# Mutating a minibinder against a Limisphaerales FHA domain protein

The target, an FHA domain-containing protein from Limisphaerales: MAKLVVKGPNGRDEVLTLKEGVHRFGRSSTNEFVVFDSTVSRFHCEIEVRPDGMWVRDLDSANGTFVDDVPVGSEPVQLRKGQVLRLGDVRMEVRDAPEAPPADQVPMCSIHPTFPASMECTQCHRIFCGSCVHLIRRVGGQYLRLCPVCSGPCVPLTVVPGGAKGLLRGMMDRLLKKRTLRHPFQGE

The starting minibinder: QPNYIAEFYHGDLRFRVRQIMENFVKVDIYEKDPDSDGDLYTKLIDFILSKEDYKEMLEIVKEHNQ

Backbone model:
């Protein structure tokens, strides 16, 4: 279960309760949650509620989807209690959301401490959420991801999940065992 | 230049470890290039671990030294 509080223009708030699953938001009456505002697209965003979290992604909306003023694209972004979700000009407070184990179990963006890091600058080695890096399209269609602090190139992070010890052991065993296979061929 | 908190070897692998935030490390693993003229290493893989999982990684490496 999750709860969003829609901030009304007359100080009249509306509480939305979201069960587990995927929920579509927008101005169209065919959405599960209809948002009556001219700045909201007919099909604006999706929110997925899982036992361990709640995520939002934008559906190519005209005026955008934002979490604490950070723009949300087509890749899902986690929503956390106390954050403000914004669809166009409509604001919703995240009142209650399922959570994974505490955030100190994953590394956080250097600029947005409530967002998990997914990128690292190869020059200054600061870490960022995907929304913080500057995306520059070059002639020829290649994209560059640049650090917001030093303009150095950024690359994706790989984080081994906490408590996934079988994954770590399996990965390390394969990596280290490849080195021992060379001994069977020493008689070449 | 990153400030490494550890550098060690296992066979033709080089491990470089850097602290990320208080409770995490970045592990970079390089492989010695067998086709180069010397001590050239090429990055094979990198990942972030919690400090607890880093201690477990060290135990796994230690097991393979036996």
């Amino acid at each position: 279960m999750a709860k969003l509080v829609v901030k009304g223009p007359n100080g009249r708030d509306e509480v939305l309760t979201l069960k587990e699953g995927v929920h579509r938001f927008g101005r169209s009456s065919t959405n599960e949650f209809v948002v009556f505002d001219s700045t909201v697209s007919r099909f604006h965003c999706e929110i997925e509620v899982r036992p361990d979290g709640m995520w939002v992604r934008d559906l190519d909306s005209a005026n955008g989807t934002f979490v604490d003023d950070v723009p949300v694209g087509s890749e899902p972004v986690q929503l956390r209690k106390g954050q403000v979700l914004r669809l166009g000009d409509v604001r919703m407070e995240v009142r209650d959301a399922p959570e994974a184990p505490p955030a100190d179990q994953v590394p956080m963006c250097s600029i947005h401490p409530t967002f998990p890091a997914s990128m690292e600058c190869t020059q200054c080695h600061r870490i960022f959420c995907g929304s913080c890096v500057h995306l520059i399209r070059r002639v020829g269609g290649q994209y560059l991801r640049l650090c917001p602090v030093c303009s150095g190139p950024c690359v994706p992070l790989t984080v081994v999940p906490g408590g996934a010890k079988g994954l770590l052991r399996g990965m390390m065993d394969r990596l280290l065992k490849k080195r021992t296979l060379r001994h069977p061929f020493q008689g070449e | 230049q990153p400030n490494y908190i550890a550098e060690f070897y296992h066979g033709d692998l080089r491990f470089r470890v850097r602290q990320i935030m208080e409770n995490f490390v970045k592990v970079d693993i390089y492989e010695k290039d067998p086709d180069s003229d010397g001590d050239l290493y090429t990055k094979l893989i990198d990942f972030i671990l919690s400090k607890e999982d880093y201690k477990e990684m060290l135990e796994i490496v230690k097991e393979h030294n036996q």

The binder has 66 residues, and every residue named here with a higher number is the target's. In the starting model, binder strand 4 paired with the target backbone at T158 and V160. The binder's helix and sheet met a target helix bearing L168, M172, L175 and L176, with salt bridges to E120, R169 and R179 around the edges.

Nothing here was measured: structures and outcomes alike are predictions. Each step was compared with the parent, the best design up to then.

## Step 1: I45R+D46V

I45R+D46V was predicted to improve binding and became the parent. On strand 4, I45 had made no lasting contact and D46 only grazed T158. R45 packed on P156 and hydrogen-bonded to T158, while V46 packed on E120 and L157 and formed backbone hydrogen bonds with P156 and T158. Valine favors strands, and removing an acid near E120 may also have helped extend the pairing.

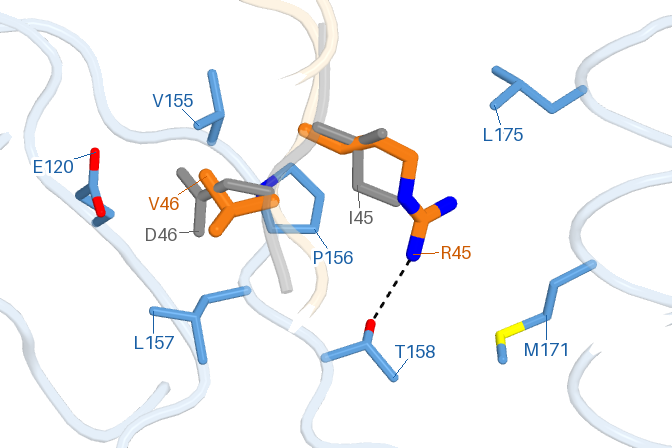
I45R+D46V near target E120 and V155 to T158, with the old binder laid onto the new pose (old side chains gray, new orange, target residues blue). Throughout, dashed lines are the polar contacts of just the one model drawn; some don't hold up in repeat predictions, and the text doesn't count them.

## Step 2: I48L+H64D

Predicted affinity decreased with I48L+H64D, so the parent stayed. L48 kept the backbone pairing of strand 4 but lost isoleucine's contact with L157. In the helix, H64 had hydrogen-bonded to D173, whereas D64 touched only L176. An acid plausibly makes a poor neighbor for D173, though either mutation could be responsible.

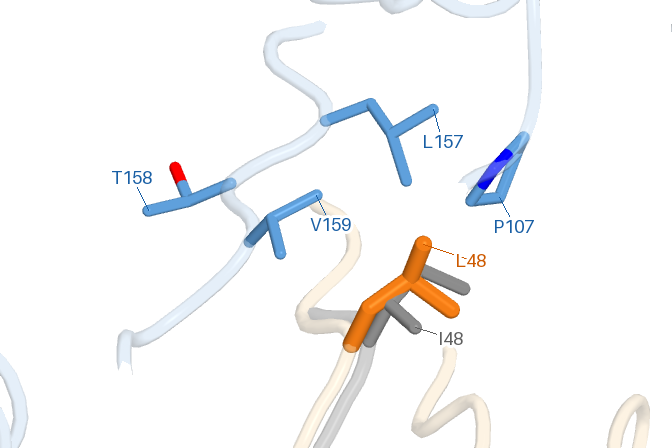
I48L beside target P107, L157, T158 and V159.

## Step 3: K43V+R45E+H64T

K43V+R45E+H64T was predicted to impair binding severely and was dropped. In the parent, K43 formed a salt bridge with E120, R45 engaged P156 and T158, and H64 bonded to D173. The variant could not be placed reliably on the target, so its contacts are unknown. Losing several polar interactions together may have been too much.

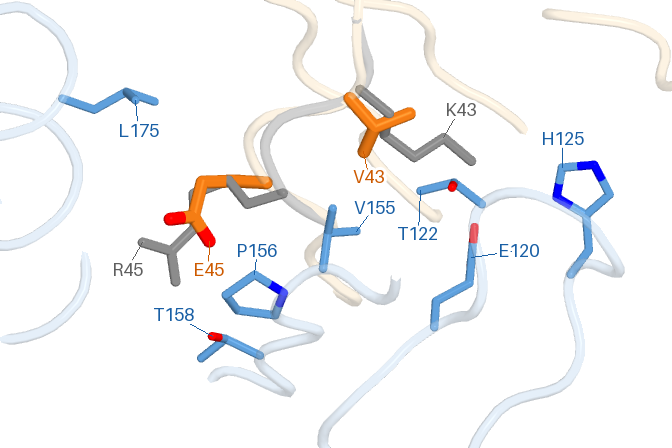
K43V+R45E laid onto the parent's pose, near target E120, T122, P156 and T158.

## Step 4: K26A+D28E+D35Y

The predicted effect of K26A+D28E+D35Y was negative, and the parent was kept. On strand 3, A26 gave up lysine's salt bridge with E120, while E28, like D28, left a negative charge near that target acid. Loop position 35 made no stable contact either way. A less favorable charge balance is one possible cause.

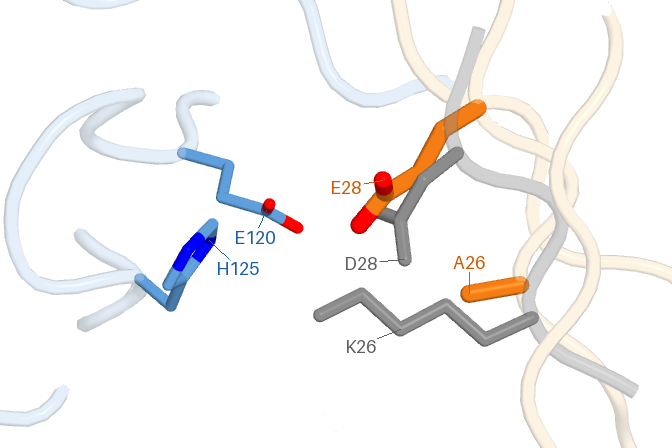
K26A+D28E near target E120 and H125.

## Step 5: E7Q+F24R+E56F

With E7Q+F24R+E56F, predicted affinity increased, and all three were carried forward. In the helix, E56 had packed on L168 and formed a salt bridge with R169. F56 lay against K165 and R169, whose long carbon stems can support an aromatic ring. On strand 3, R24 packed on Q105, which F24 had only brushed, while position 7 stayed off the interface. Binder D53 also gained polar contacts, so the credit cannot be apportioned.

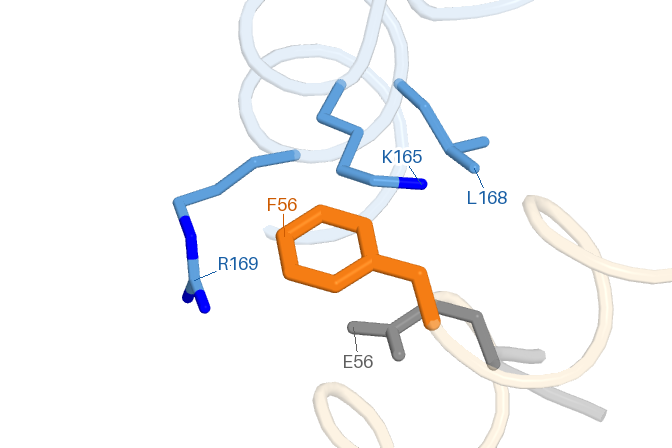
E56F beside target K165, L168 and R169.

## Step 6: Y41K+D53G

Y41K+D53G was predicted to be damaging and was set aside. D53 had hydrogen-bonded to the G163 backbone and formed a salt bridge with K165; G53 merely grazed L168. Glycine offers no side-chain hydrogen bond and may also loosen the binder's helix. Neither residue at position 41 held on to the target.

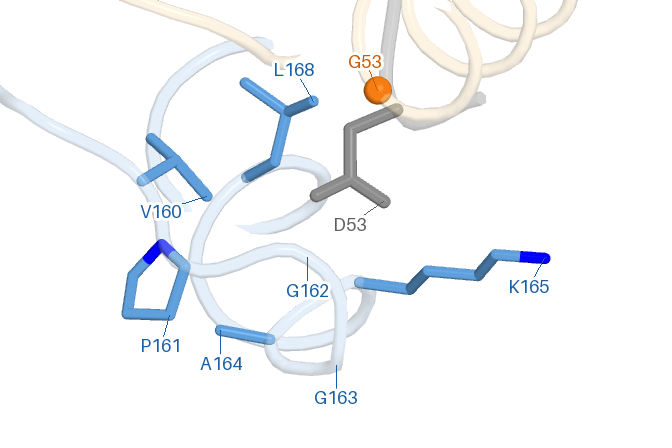
D53G near the target's V160 to A164 loop, K165 and L168.

## Step 7: D28Y+E31L

D28Y+E31L lowered predicted affinity, leaving the parent in place. Y28 removed a like charge near E120 but scarcely touched it. Further along strand 3, L31 lost glutamate's salt bridge with R179 and found nothing in return, which may have outweighed any relief at position 28.

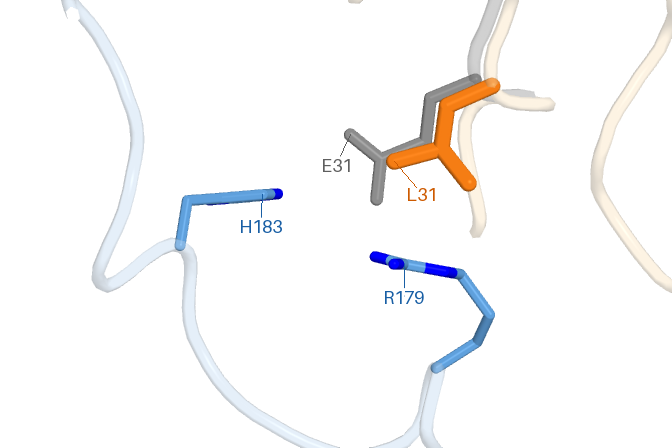
E31L near target R179 and H183.

## Step 8: H10D+D12Y

H10D+D12Y was predicted to be tolerated, with no clear gain, and was not adopted. On strand 1, H10 had packed on L176 and L181, while D10 only skimmed L176. In the adjoining loop, Y12 traded aspartate's salt bridge with R179 for packing against it. These contacts may matter little, or the changes may have offset each other.

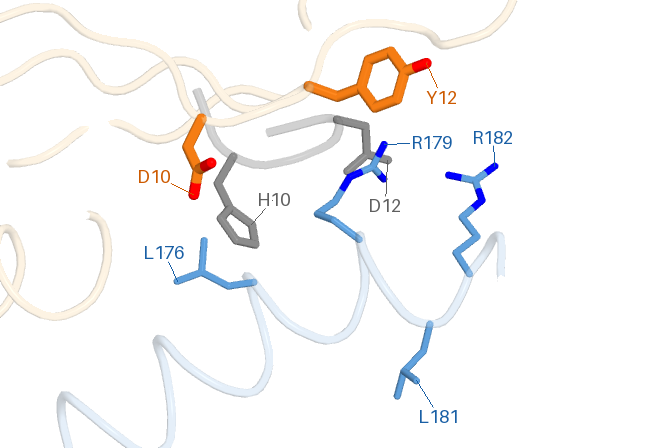
H10D+D12Y near target L176, R179, L181 and R182.

## Step 9: D53N+V61I

D53N+V61I was predicted to be advantageous and became the new parent. N53 hydrogen-bonded to the P161 backbone, replacing aspartate's links to G163 and K165, and binder E52 now packed on K165. Asparagine can donate a hydrogen bond to a backbone carbonyl, which may suit this loop. Later in the helix, the larger I61 packed on M172, where V61 had hardly reached. Either mutation could explain the gain.

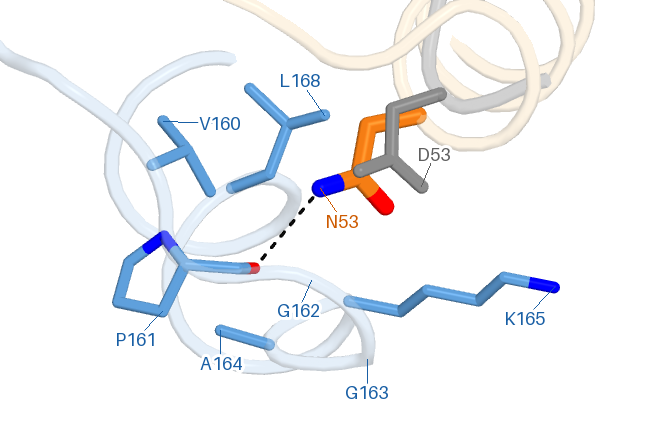
D53N near target P161, G163 and K165.

## Step 10: F15Y+R24F+E52L

Predicted affinity fell with F15Y+R24F+E52L, and none was kept. In this parent, R24 hydrogen-bonded to the backbone of D104 and Q105; F24 could not, and packed on P101 instead. L52 lost glutamate's packing and salt bridge with K165. On strand 2, Y15 only brushed M172, against which phenylalanine had packed, perhaps because a hydroxyl fits poorly on that hydrophobic surface.

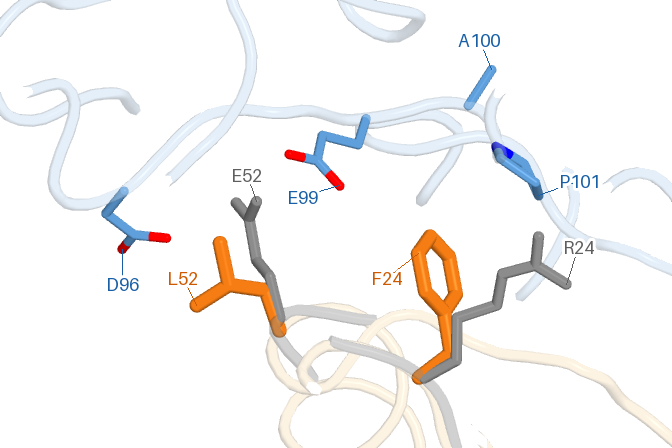
R24F+E52L, with the old binder laid onto the new pose and target D96, E99, A100 and P101 drawn.

## Step 11: K26A+D28E+K43G

K26A+D28E+K43G left predicted binding about the same, and the parent stayed. Both lysine salt bridges to E120 disappeared, along with K43's packing on T122. However, E28 hydrogen-bonded to H125 and binder R18 picked up a bridge to E120, possibly compensating. K26A+D28E was therefore not always costly, although the parent and third mutation differed from step 4.

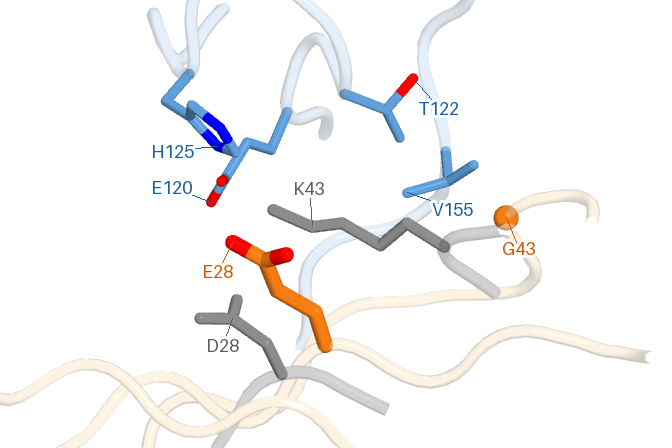
D28E+K43G near target E120, T122, H125 and V155.

## Step 12: I48L+F56Q+I60Y

For I48L+F56Q+I60Y, the predicted effect was strongly negative, and it was discarded. This time L48 kept all of isoleucine's contacts and added P107. Q56 touched K165 but lost R169. Y60 retained R169 and M172, reached L176 and hydrogen-bonded to D173, yet binder F47 lost M172 and L49 lost L168. The bulky tyrosine may have disturbed the surrounding packing, though it was not tested alone.

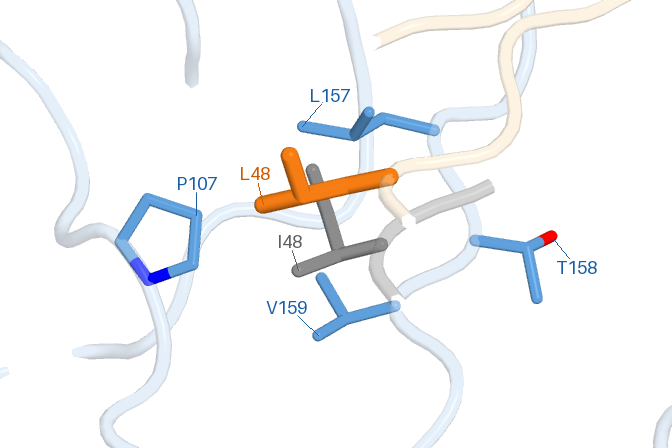
I48L against target P107, L157, T158 and V159.

## Step 13: M21G+K43G

M21G+K43G was predicted to be neutral and did not replace the parent. On strand 2, M21 had only grazed Q105, so G21 gave up little. G43 lost the E120 salt bridge and most of the packing on T122 and V155. Together with step 11, this suggests K43 was dispensable in this parent.

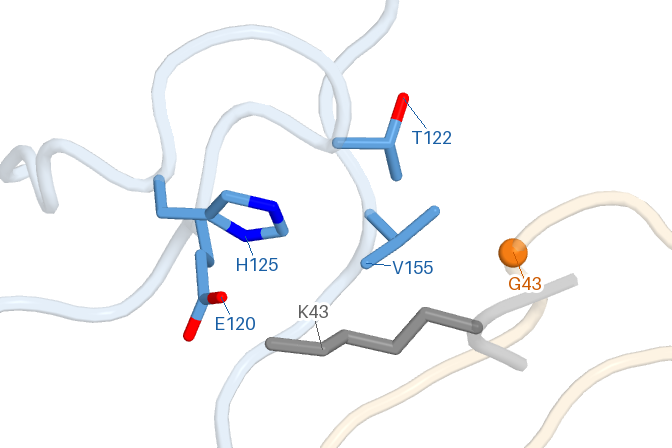
K43G near target E120, T122, H125 and V155.

## Step 14: N23H+R24F

N23H+R24F was predicted to impair binding, so the parent was retained. Loop position 23 stayed clear of the target. F24 packed on Q105 but lacked arginine's hydrogen bonds to the D104 and Q105 backbone, making their loss the likelier explanation.

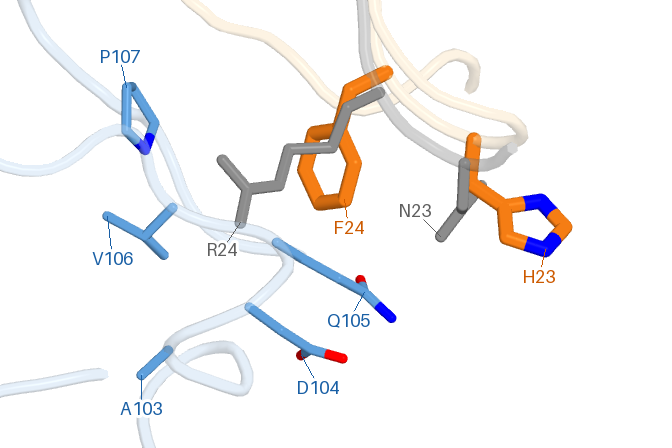
N23H+R24F near target A103 to P107.

## Step 15: R24L+N53H+F56P

Predicted affinity decreased with R24L+N53H+F56P, which was not kept. L24 packed on Q105 without arginine's hydrogen bonds. H53 preserved the bond to P161 and added packing on V160, A164, K165 and L168. P56, however, lost phenylalanine's contacts with K165 and R169, and proline may distort the helix. Any benefit from H53 could have been masked.

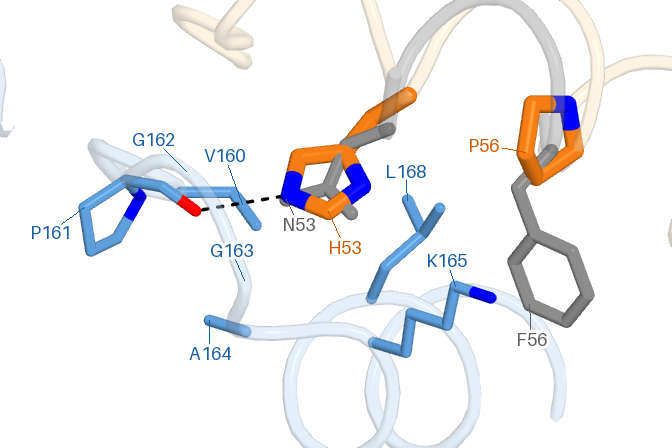
N53H+F56P near target V160, P161, K165 and L168.

## What this target wants

The best design came from step 9. It carried E7Q+F24R+I45R+D46V+D53N+E56F+V61I, had a confidently modelled interface and was predicted to bind far better than the start.

Its sequence: QPNYIAQFYHGDLRFRVRQIMENRVKVDIYEKDPDSDGDLYTKLRVFILSKENYKFMLEIIKEHNQ

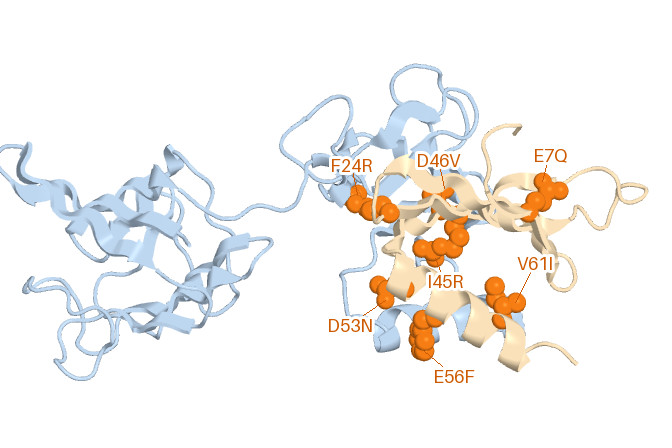
The final complex, with the target pale blue, the binder pale orange and side chains that differ from the start as orange spheres.

Mutations always came in groups, so individual preferences remain inferences. The predictions favor a binder strand paired with target P156 to V160, with arginine at 45 and β-branched hydrophobic residues at 46 and 48. They also favor hydrophobic cover for target L168, M171, M172 and L175, supplied by binder L13, F15, I29, F47, L49, M57, I60 and I61, with an aromatic ring at 56 against K165 and R169.

At the rim, the models favor hydrogen-bond donors: R24 for the D104 and Q105 backbone, and N53 for P161. H64 is worth keeping beside D173 and L176, whereas positions 10, 12, 21 and 43 appear more forgiving. The predictions argue against hydrophobic replacements for R24, leucine at 48, glycine or proline in the contacting helix, acids at 45 or 64, and tyrosine at 15 or 60.